The binder covered a stretch of helices and loops on a haloacid dehalogenase-like hydrolase from the Terrabacteria group: a hydrophobic strip edged with acidic residues, and beside it a polar, arginine-rich patch. All structures and binding effects here were model predictions, and experiments might show something different.

Target sequence: MKKYILFDHDGVLVDTEFWYYKAGERALADIGFTLDKDQYLRDMTQSLGTWSQARAAGIDEQTISKQREVRNVYYQEYLRTEAIEIEGVVEALAELSKYVRMPS

Starting minibinder, 79 residues: SKEQYKLFKDVLALFTQIIEKYGADKVANFSQKELEENAAIVFKKVAKKRGDSSEKTRKLVRKYFMVNAKLLKLLVNDN

Here is the predicted structure of the unmutated complex.
Amino acid sequence: MKKYILFDHDGVLVDTEFWYYKAGERALADIGFTLDKDQYLRDMTQSLGTWSQARAAGIDEQTISKQREVRNVYYQEYLRTEAIEIEGVVEALAELSKYVRMPS
Amino acid sequence: SKEQYKLFKDVLALFTQIIEKYGADKVANFSQKELEENAAIVFKKVAKKRGDSSEKTRKLVRKYFMVNAKLLKLLVNDN
């Protein structure tokens, strides 16, 4: 299995971060927006999130909210179908989501 | 493996207890020092429960802790 390093300060596995990017890329492509990978990496480093480029392009928050749900579906699909090194990540995502307030 | 999966679930359960104690926003913004300190606390609890304080188990627990922390940070910062 090939791993993709996005932000690796201590050797922690990053394939979950790669598929989060791919899910966002796909969800934005569905509405005609091409996500730039280098800007995405900078945005995530700055905690600006997946949707910063779309907002700058004038995509409204209602559309972003719908595509966030679509991205979440794609991400779970990738985590289930791709060879993720750590078994249980989909379960962790579901459990951790209970503690996080959803964006509007 | 089955053993690694069980270990991951144990670490996840302890990680959620840390979230319950501090709140998701605080945990998502832990410094590297805070992450390492809490990973060590989780390891001590796991090691006691399993009777296994080996370096291999310590590294796996730390790895699983950091994966959960990264996932939480992604979720909290989904701006």
């Amino acid at each position: 299995m090939k791993k993709y390093i996005l932000f690796d300060h201590d050797g922690v596995l990053v394939d979950t971060e790669f598929w989060y990017y791919k899910a966002g890329e796909r969800a934005l492509a569905d509405i005609g927006f091409t996500l730039d990978k280098d800007q995405y990496l900078r945005d995530m480093t700055q905690s600006l999130g997946t949707w910063s480029q779309a907002r700058a392009a004038g995509i409204d928050e209602q559309t972003i909210s719908k595509q966030r749900e679509v991205r979440n579906v794609y991400y779970q699909e990738y985590l289930r179908t791709e060879a993720i090194e750590i078994e249980g990540v989909v379960e962790a995502l579901a459990e951790l989501s209970k503690y996080v307030r959803m964006p509007s | 493996s089955k053993e690694q999966y069980k270990l991951f679930k144990d670490v996840l359960a302890l990680f959620t207890q840390i979230i319950e104690k501090y709140g998701a926003d605080k945990v998502a913004n832990f410094s590297q020092k805070e992450l390492e300190e809490n990973a060590a606390i989780v390891f001590k609890k796991v090691a006691k429960k399993r009777g296994d304080s080996s370096e291999k188990t310590r590294k796996l627990v730390r790895k699983y802790f950091m994966v959960n922390a990264k996932l939480l940070k992604l979720l909290v910062n989904d701006n």

Binder helix 1 laid F8, L12 and F15 along the strip, from target I86 to L96. Helix 4 added Y64, V67, L71 and L75, and the binder's tail, D78 and N79, reached target R55, R68 and R71. Each design was made from the best so far, called the incumbent.

## Design 1: F8L + K73M

With F8L + K73M, the binder was predicted to perform like the starting design, which remained the incumbent. Binder F8 had rested against target I86, G88, V89 and A92, whereas leucine reached only G88. Position 73 made no steady contact as either residue. New packing by binder L71 and L74 may have offset the losses.

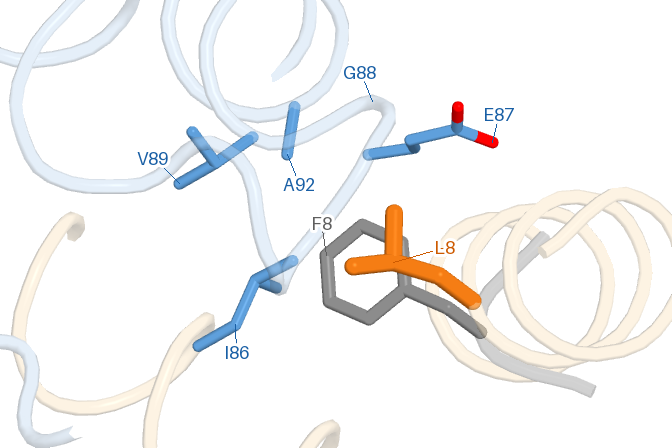
F8L near target I86, G88, V89 and A92, with the old side chain gray, the new one orange and target residues blue. The close-ups each come from a single predicted structure, whose polar contacts are dashed; the text follows the consensus of the predictions, so the two can differ.

## Design 2: F8K + N79D

Predicted binding after F8K + N79D was far worse than the incumbent's. The binder could not be placed reliably, leaving no new contacts to read. Lysine put a charge where F8 had met a hydrophobic surface, a plausible cost, but the pair also altered N79, which had hydrogen-bonded to target S47 and R55.

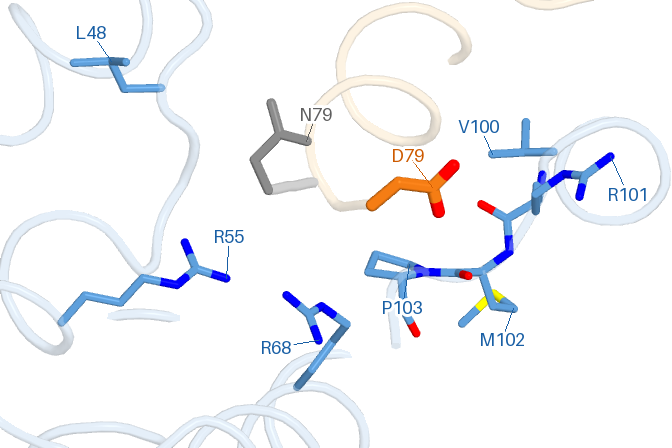
N79D laid onto the earlier design's pose, near target R55, R68 and R101.

## Design 3: K9M + T16K

With K9M + T16K, binding was expected to increase, and this design became the incumbent. In helix 1, K16 kept the packing that threonine had made on target Y99 and added a salt bridge to target E95. Lysine's long chain can lie against a ring while its tip reaches an acid. Position 9 had no steady contact before or after, so K16 seemed the likelier contributor, though it was not tested alone.

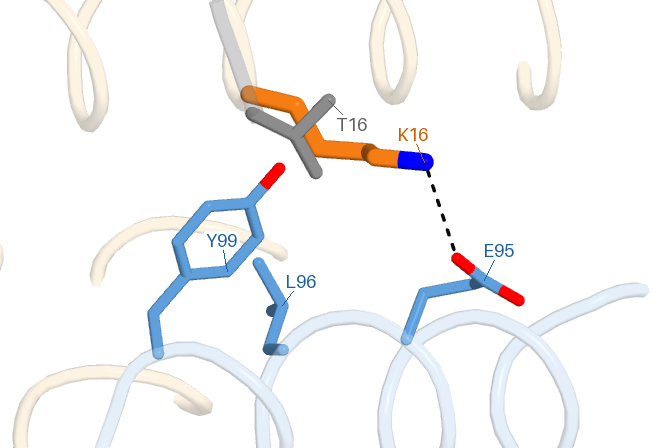
T16K beside target E95, L96 and Y99.

## Design 4: L75H + D78Y

Introduced into the incumbent, L75H + D78Y produced a large predicted loss in binding. No dependable bound arrangement emerged. Binder L75 had nestled among target L93, L96 and V100, while D78 had formed salt bridges with target R68 and R71. Either adding polarity to the hydrophobic cluster or removing the arginines' partner could have been responsible.

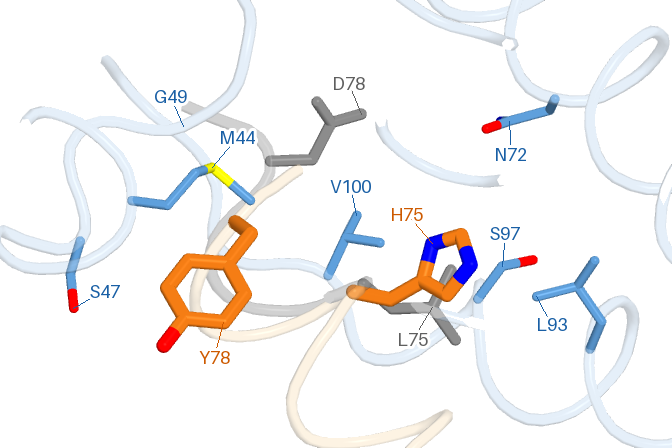
L75H and D78Y with target M44, S47, L93 and V100.

## Design 5: N68L + K73R

With N68L + K73R, the binder was predicted to outperform the incumbent, and both helix 4 mutations were carried forward. K73 had only grazed target S47, but arginine formed a salt bridge with target E17, which binder K70 gave up. Position 68 still only brushed target A92 and L96, although leucine may suit those nonpolar neighbors better. Binder M9 also gained packing on target G88 and E91.

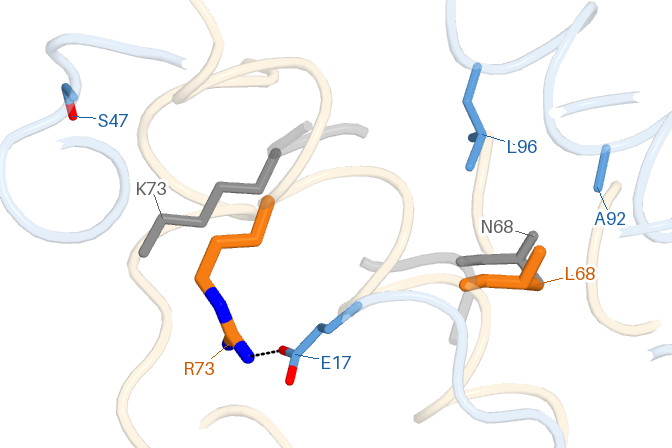
N68L and K73R with target E17, S47, A92 and L96.

## Design 6: Y64F + N77L

Computed binding after Y64F + N77L was far worse than the incumbent's. Binder F64 retained the packing on target I86. At the end of helix 4, L77 still touched target M44 and S47, but the hydrogen bonds to S47 and G49 disappeared, as did the salt bridges from binder R73 to target E17 and from binder D78 to target R68. Asparagine may have helped hold the tail in place.

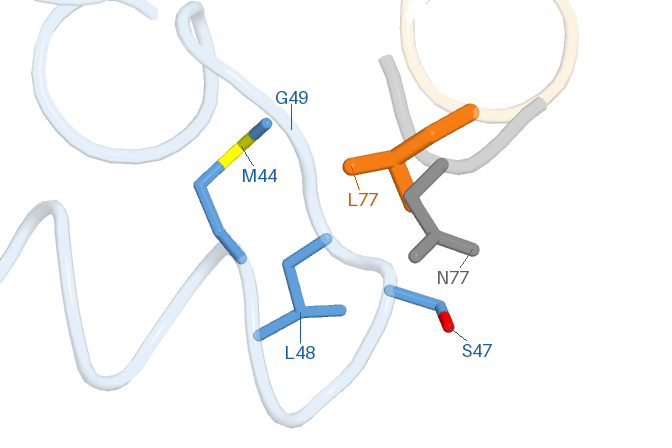
N77L beside target M44, S47 and G49.

## Design 7: A24S + N79F

With A24S + N79F, binding was expected to decrease sharply relative to the incumbent. In helix 2, S24 added a hydrogen bond to the backbone of target Y99. F79 kept its backbone bonds to target R55 and R68, but its ring could not replace asparagine's bond to the backbone of target S47. That loss, along with binder R73's salt bridge, may have outweighed the addition.

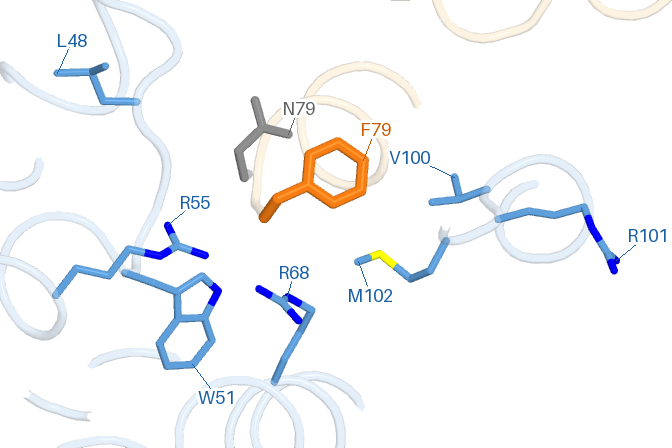
N79F among target W51, R55, R68 and R101.

## Design 8: K59R + R73K

Introducing K59R + R73K produced a large loss in modelled binding. In helix 4, position 59 shifted its packing from target D10 to H9, and lysine at 73 lost the salt bridge to target E17. Both mutations conserved charge, which suggested that side-chain reach and shape mattered at one or both sites.

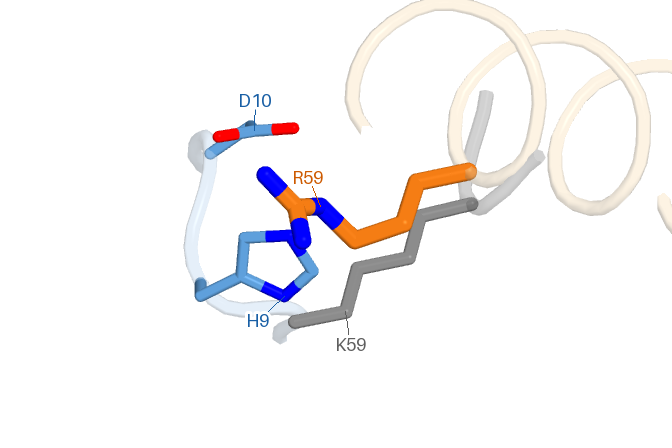
K59R beside target H9 and D10.

## Design 9: L68Y + N77Y

With L68Y + N77Y, the binder was predicted to underperform the incumbent by a wide margin. Its position on the target became uncertain. Tyrosine may have been too bulky at 68, near target A92 and L96, or unable to reproduce binder N77's hydrogen bonding to the loop around target S47.

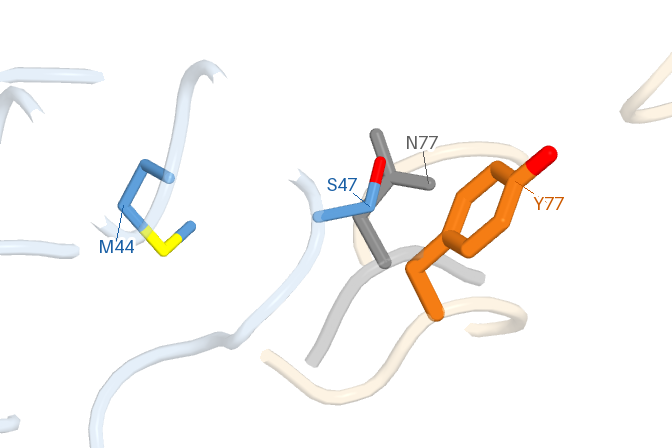
N77Y with target M44 and S47.

## Design 10: F8V + L12I

Predicted binding after F8V + L12I was worse than the incumbent's. I12 preserved the contacts with target A92 and E95, but V8 touched only target E87, abandoning the patch that phenylalanine had covered. Binder Y5 and M9 also lost packing. Valine was probably too short to seat this end of helix 1.

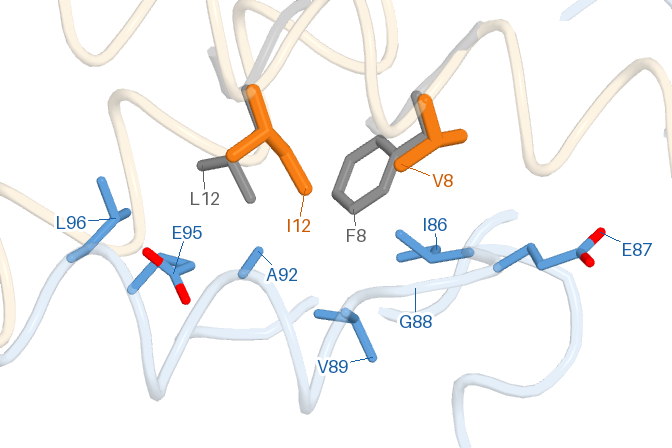
F8V and L12I along target I86, E87, V89, A92 and E95.

## Design 11: Y5W + N79A

With Y5W + N79A, binding was expected to fall far below the incumbent's. Binder Y5 had lain against target E87, G88 and E91 and hydrogen-bonded to E91; tryptophan kept only E87. In the tail, A79 lost the bonds to target S47 and R55, and binder D78 lost its salt bridge to target R68. Either end of the interface could have accounted for the drop.

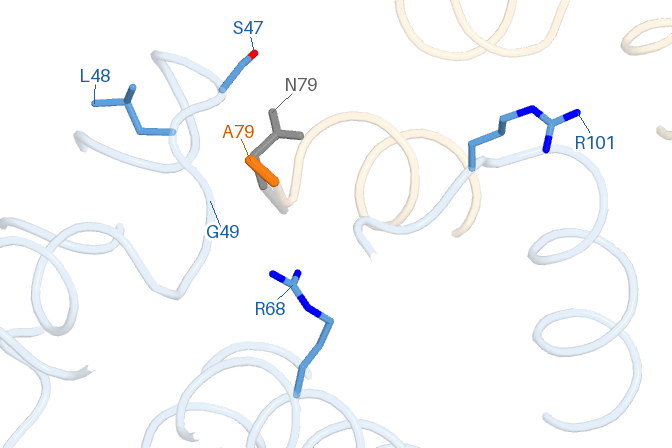
N79A near target S47, R68 and R101.

## Design 12: K63R + K70R

Introduced into the incumbent, K63R + K70R produced a large predicted loss in binding. In helix 4, R63 gave up lysine's salt bridge to target D8, while R70 gained one to target E17 and packed against target L13. Binder Y5 and M9 lost packing on target E91. This exchange of contacts did not readily explain so large a decline.

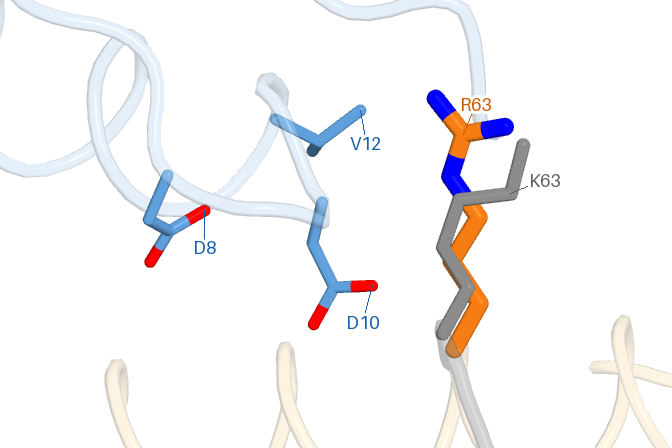
K63R near target D8, D10 and V12.

## Design 13: Q4E + K70E

With Q4E + K70E, the binder was predicted to underperform the incumbent. In helix 1, position 4 lost only a glancing contact with target E85. E70 brought a negative charge close to target E17, making repulsion a likely contributor.

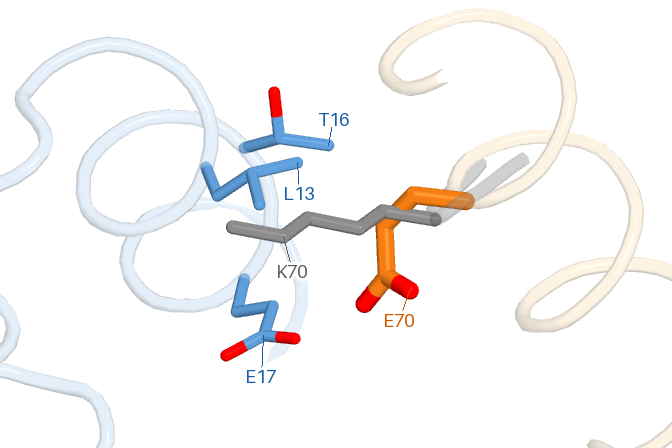
K70E beside target L13, T16 and E17.

## Design 14: M9K + K44L

Computed binding after M9K + K44L was far worse than the incumbent's. Restoring lysine at 9 traded packing on target G88 and E91 for a salt bridge to E91. Position 44, in helix 3, made no steady contact either way. The contacts left the size of the loss unexplained, and an effect on the binder's own fold was possible.

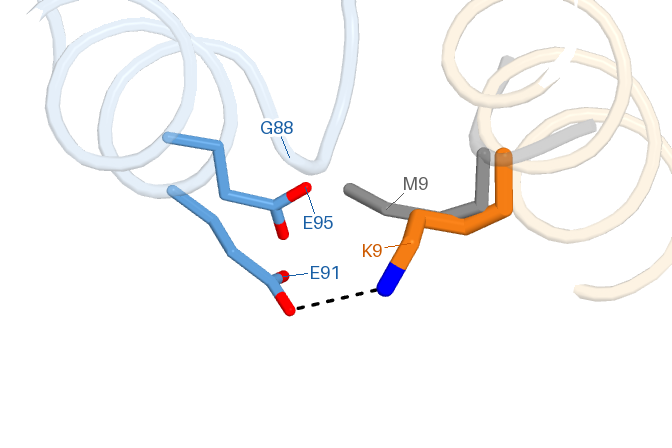
M9K near target G88, E91 and E95.

## Design 15: K6G + L12T

With K6G + L12T, binding was expected to increase, and this design became the incumbent. Position 6 had no lasting contact before or after. T12 kept target A92 but let go of E95, binder Y5 and M9 lost some packing, and the backbone of binder L75 gained a hydrogen bond to target R101. A small shift in seating might have helped, but the local contacts did not explain the gain.

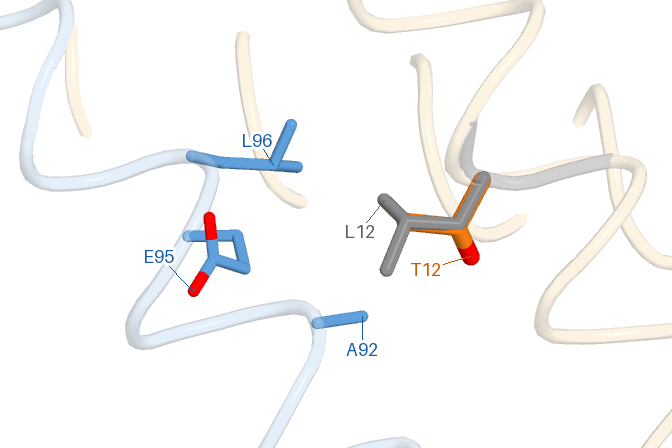
L12T beside target A92, E95 and L96.

## Design 16: F8Y + E20V

Introducing F8Y + E20V produced a loss in predicted binding. Y8 touched target I86 and E87 but left G88, V89 and A92, perhaps because its hydroxyl fitted that nonpolar patch poorly. Farther along helix 1, V20 lost glutamate's hydrogen bond to target Y99 and scarcely reached the ring.

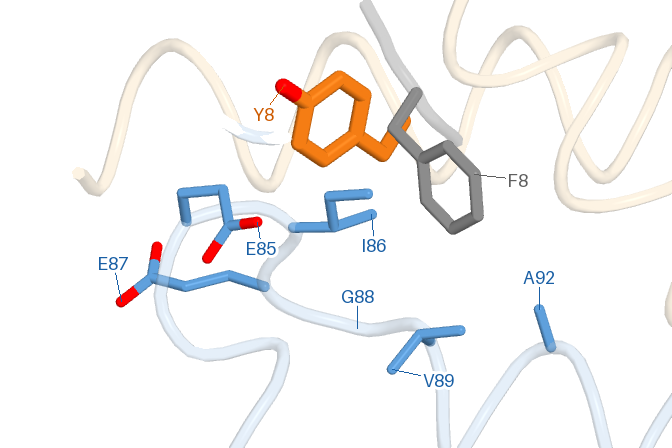
F8Y among target I86, E87, G88, V89 and A92.

## Design 17: K70F + L74M

With K70F + L74M, the binder was predicted to fall far short of the incumbent. F70 spread over target T16, E17 and Y20, and M74 kept target Y20 while exchanging E17 for M44. However, binder T12 lost target A92, L71 lost target T16, and L75 lost its bond to target R101. The added ring may have pushed helix 4 out of position.

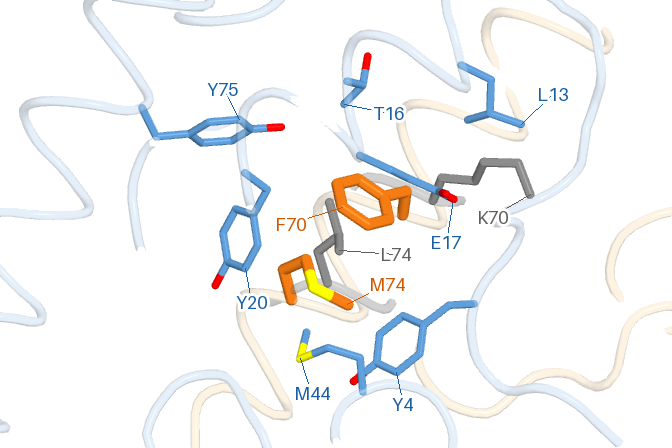
K70F and L74M with target T16, E17, Y20 and M44.

## The final design and what the target favored

Design 15 was the overall best, with predicted binding far better than the start's. It carried K6G + K9M + L12T + T16K + N68L + K73R.

Final sequence: SKEQYGLFMDVTALFKQIIEKYGADKVANFSQKELEENAAIVFKKVAKKRGDSSEKTRKLVRKYFMVLAKLLRLLVNDN

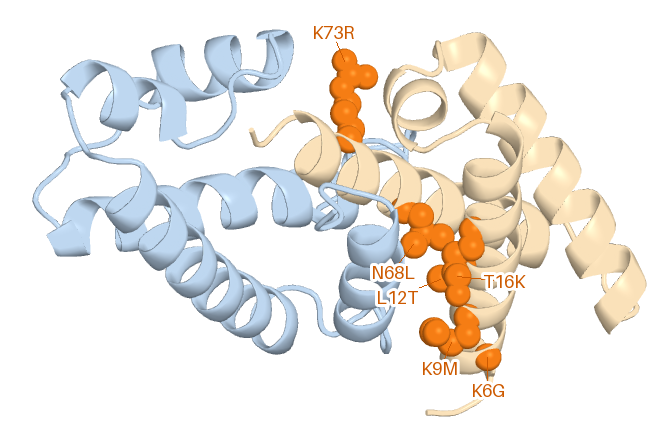
The final complex, with the target pale blue, the binder pale orange and side chains that differ from the start as orange spheres.

Because mutations came in pairs, preferences at single positions remained inferences. The predictions favored a hydrophobic center, with binder F8 over target I86, G88, V89 and A92, F15 on target L96, and L75 among target L93, L96 and V100. At the edges they favored long, positive side chains near acids: binder K16 by target E95, and R73 by target E17, although that second bridge was absent from the final complex. Binder K16, I19, E20 and A24 surrounded target Y99. At the polar patch, the favored binder residues were the short, polar N77, D78 and N79, which bonded to the target's S47 loop and arginines.

The predictions argued most consistently against changing those last three residues, since every design that did so fared far worse. They also disfavored designs with an acid or a bulkier residue at binder position 70, histidine at 75, or lysine, valine or tyrosine at 8, where leucine was tolerated. Neither conserving charge nor adding a contact was enough to preserve predicted binding.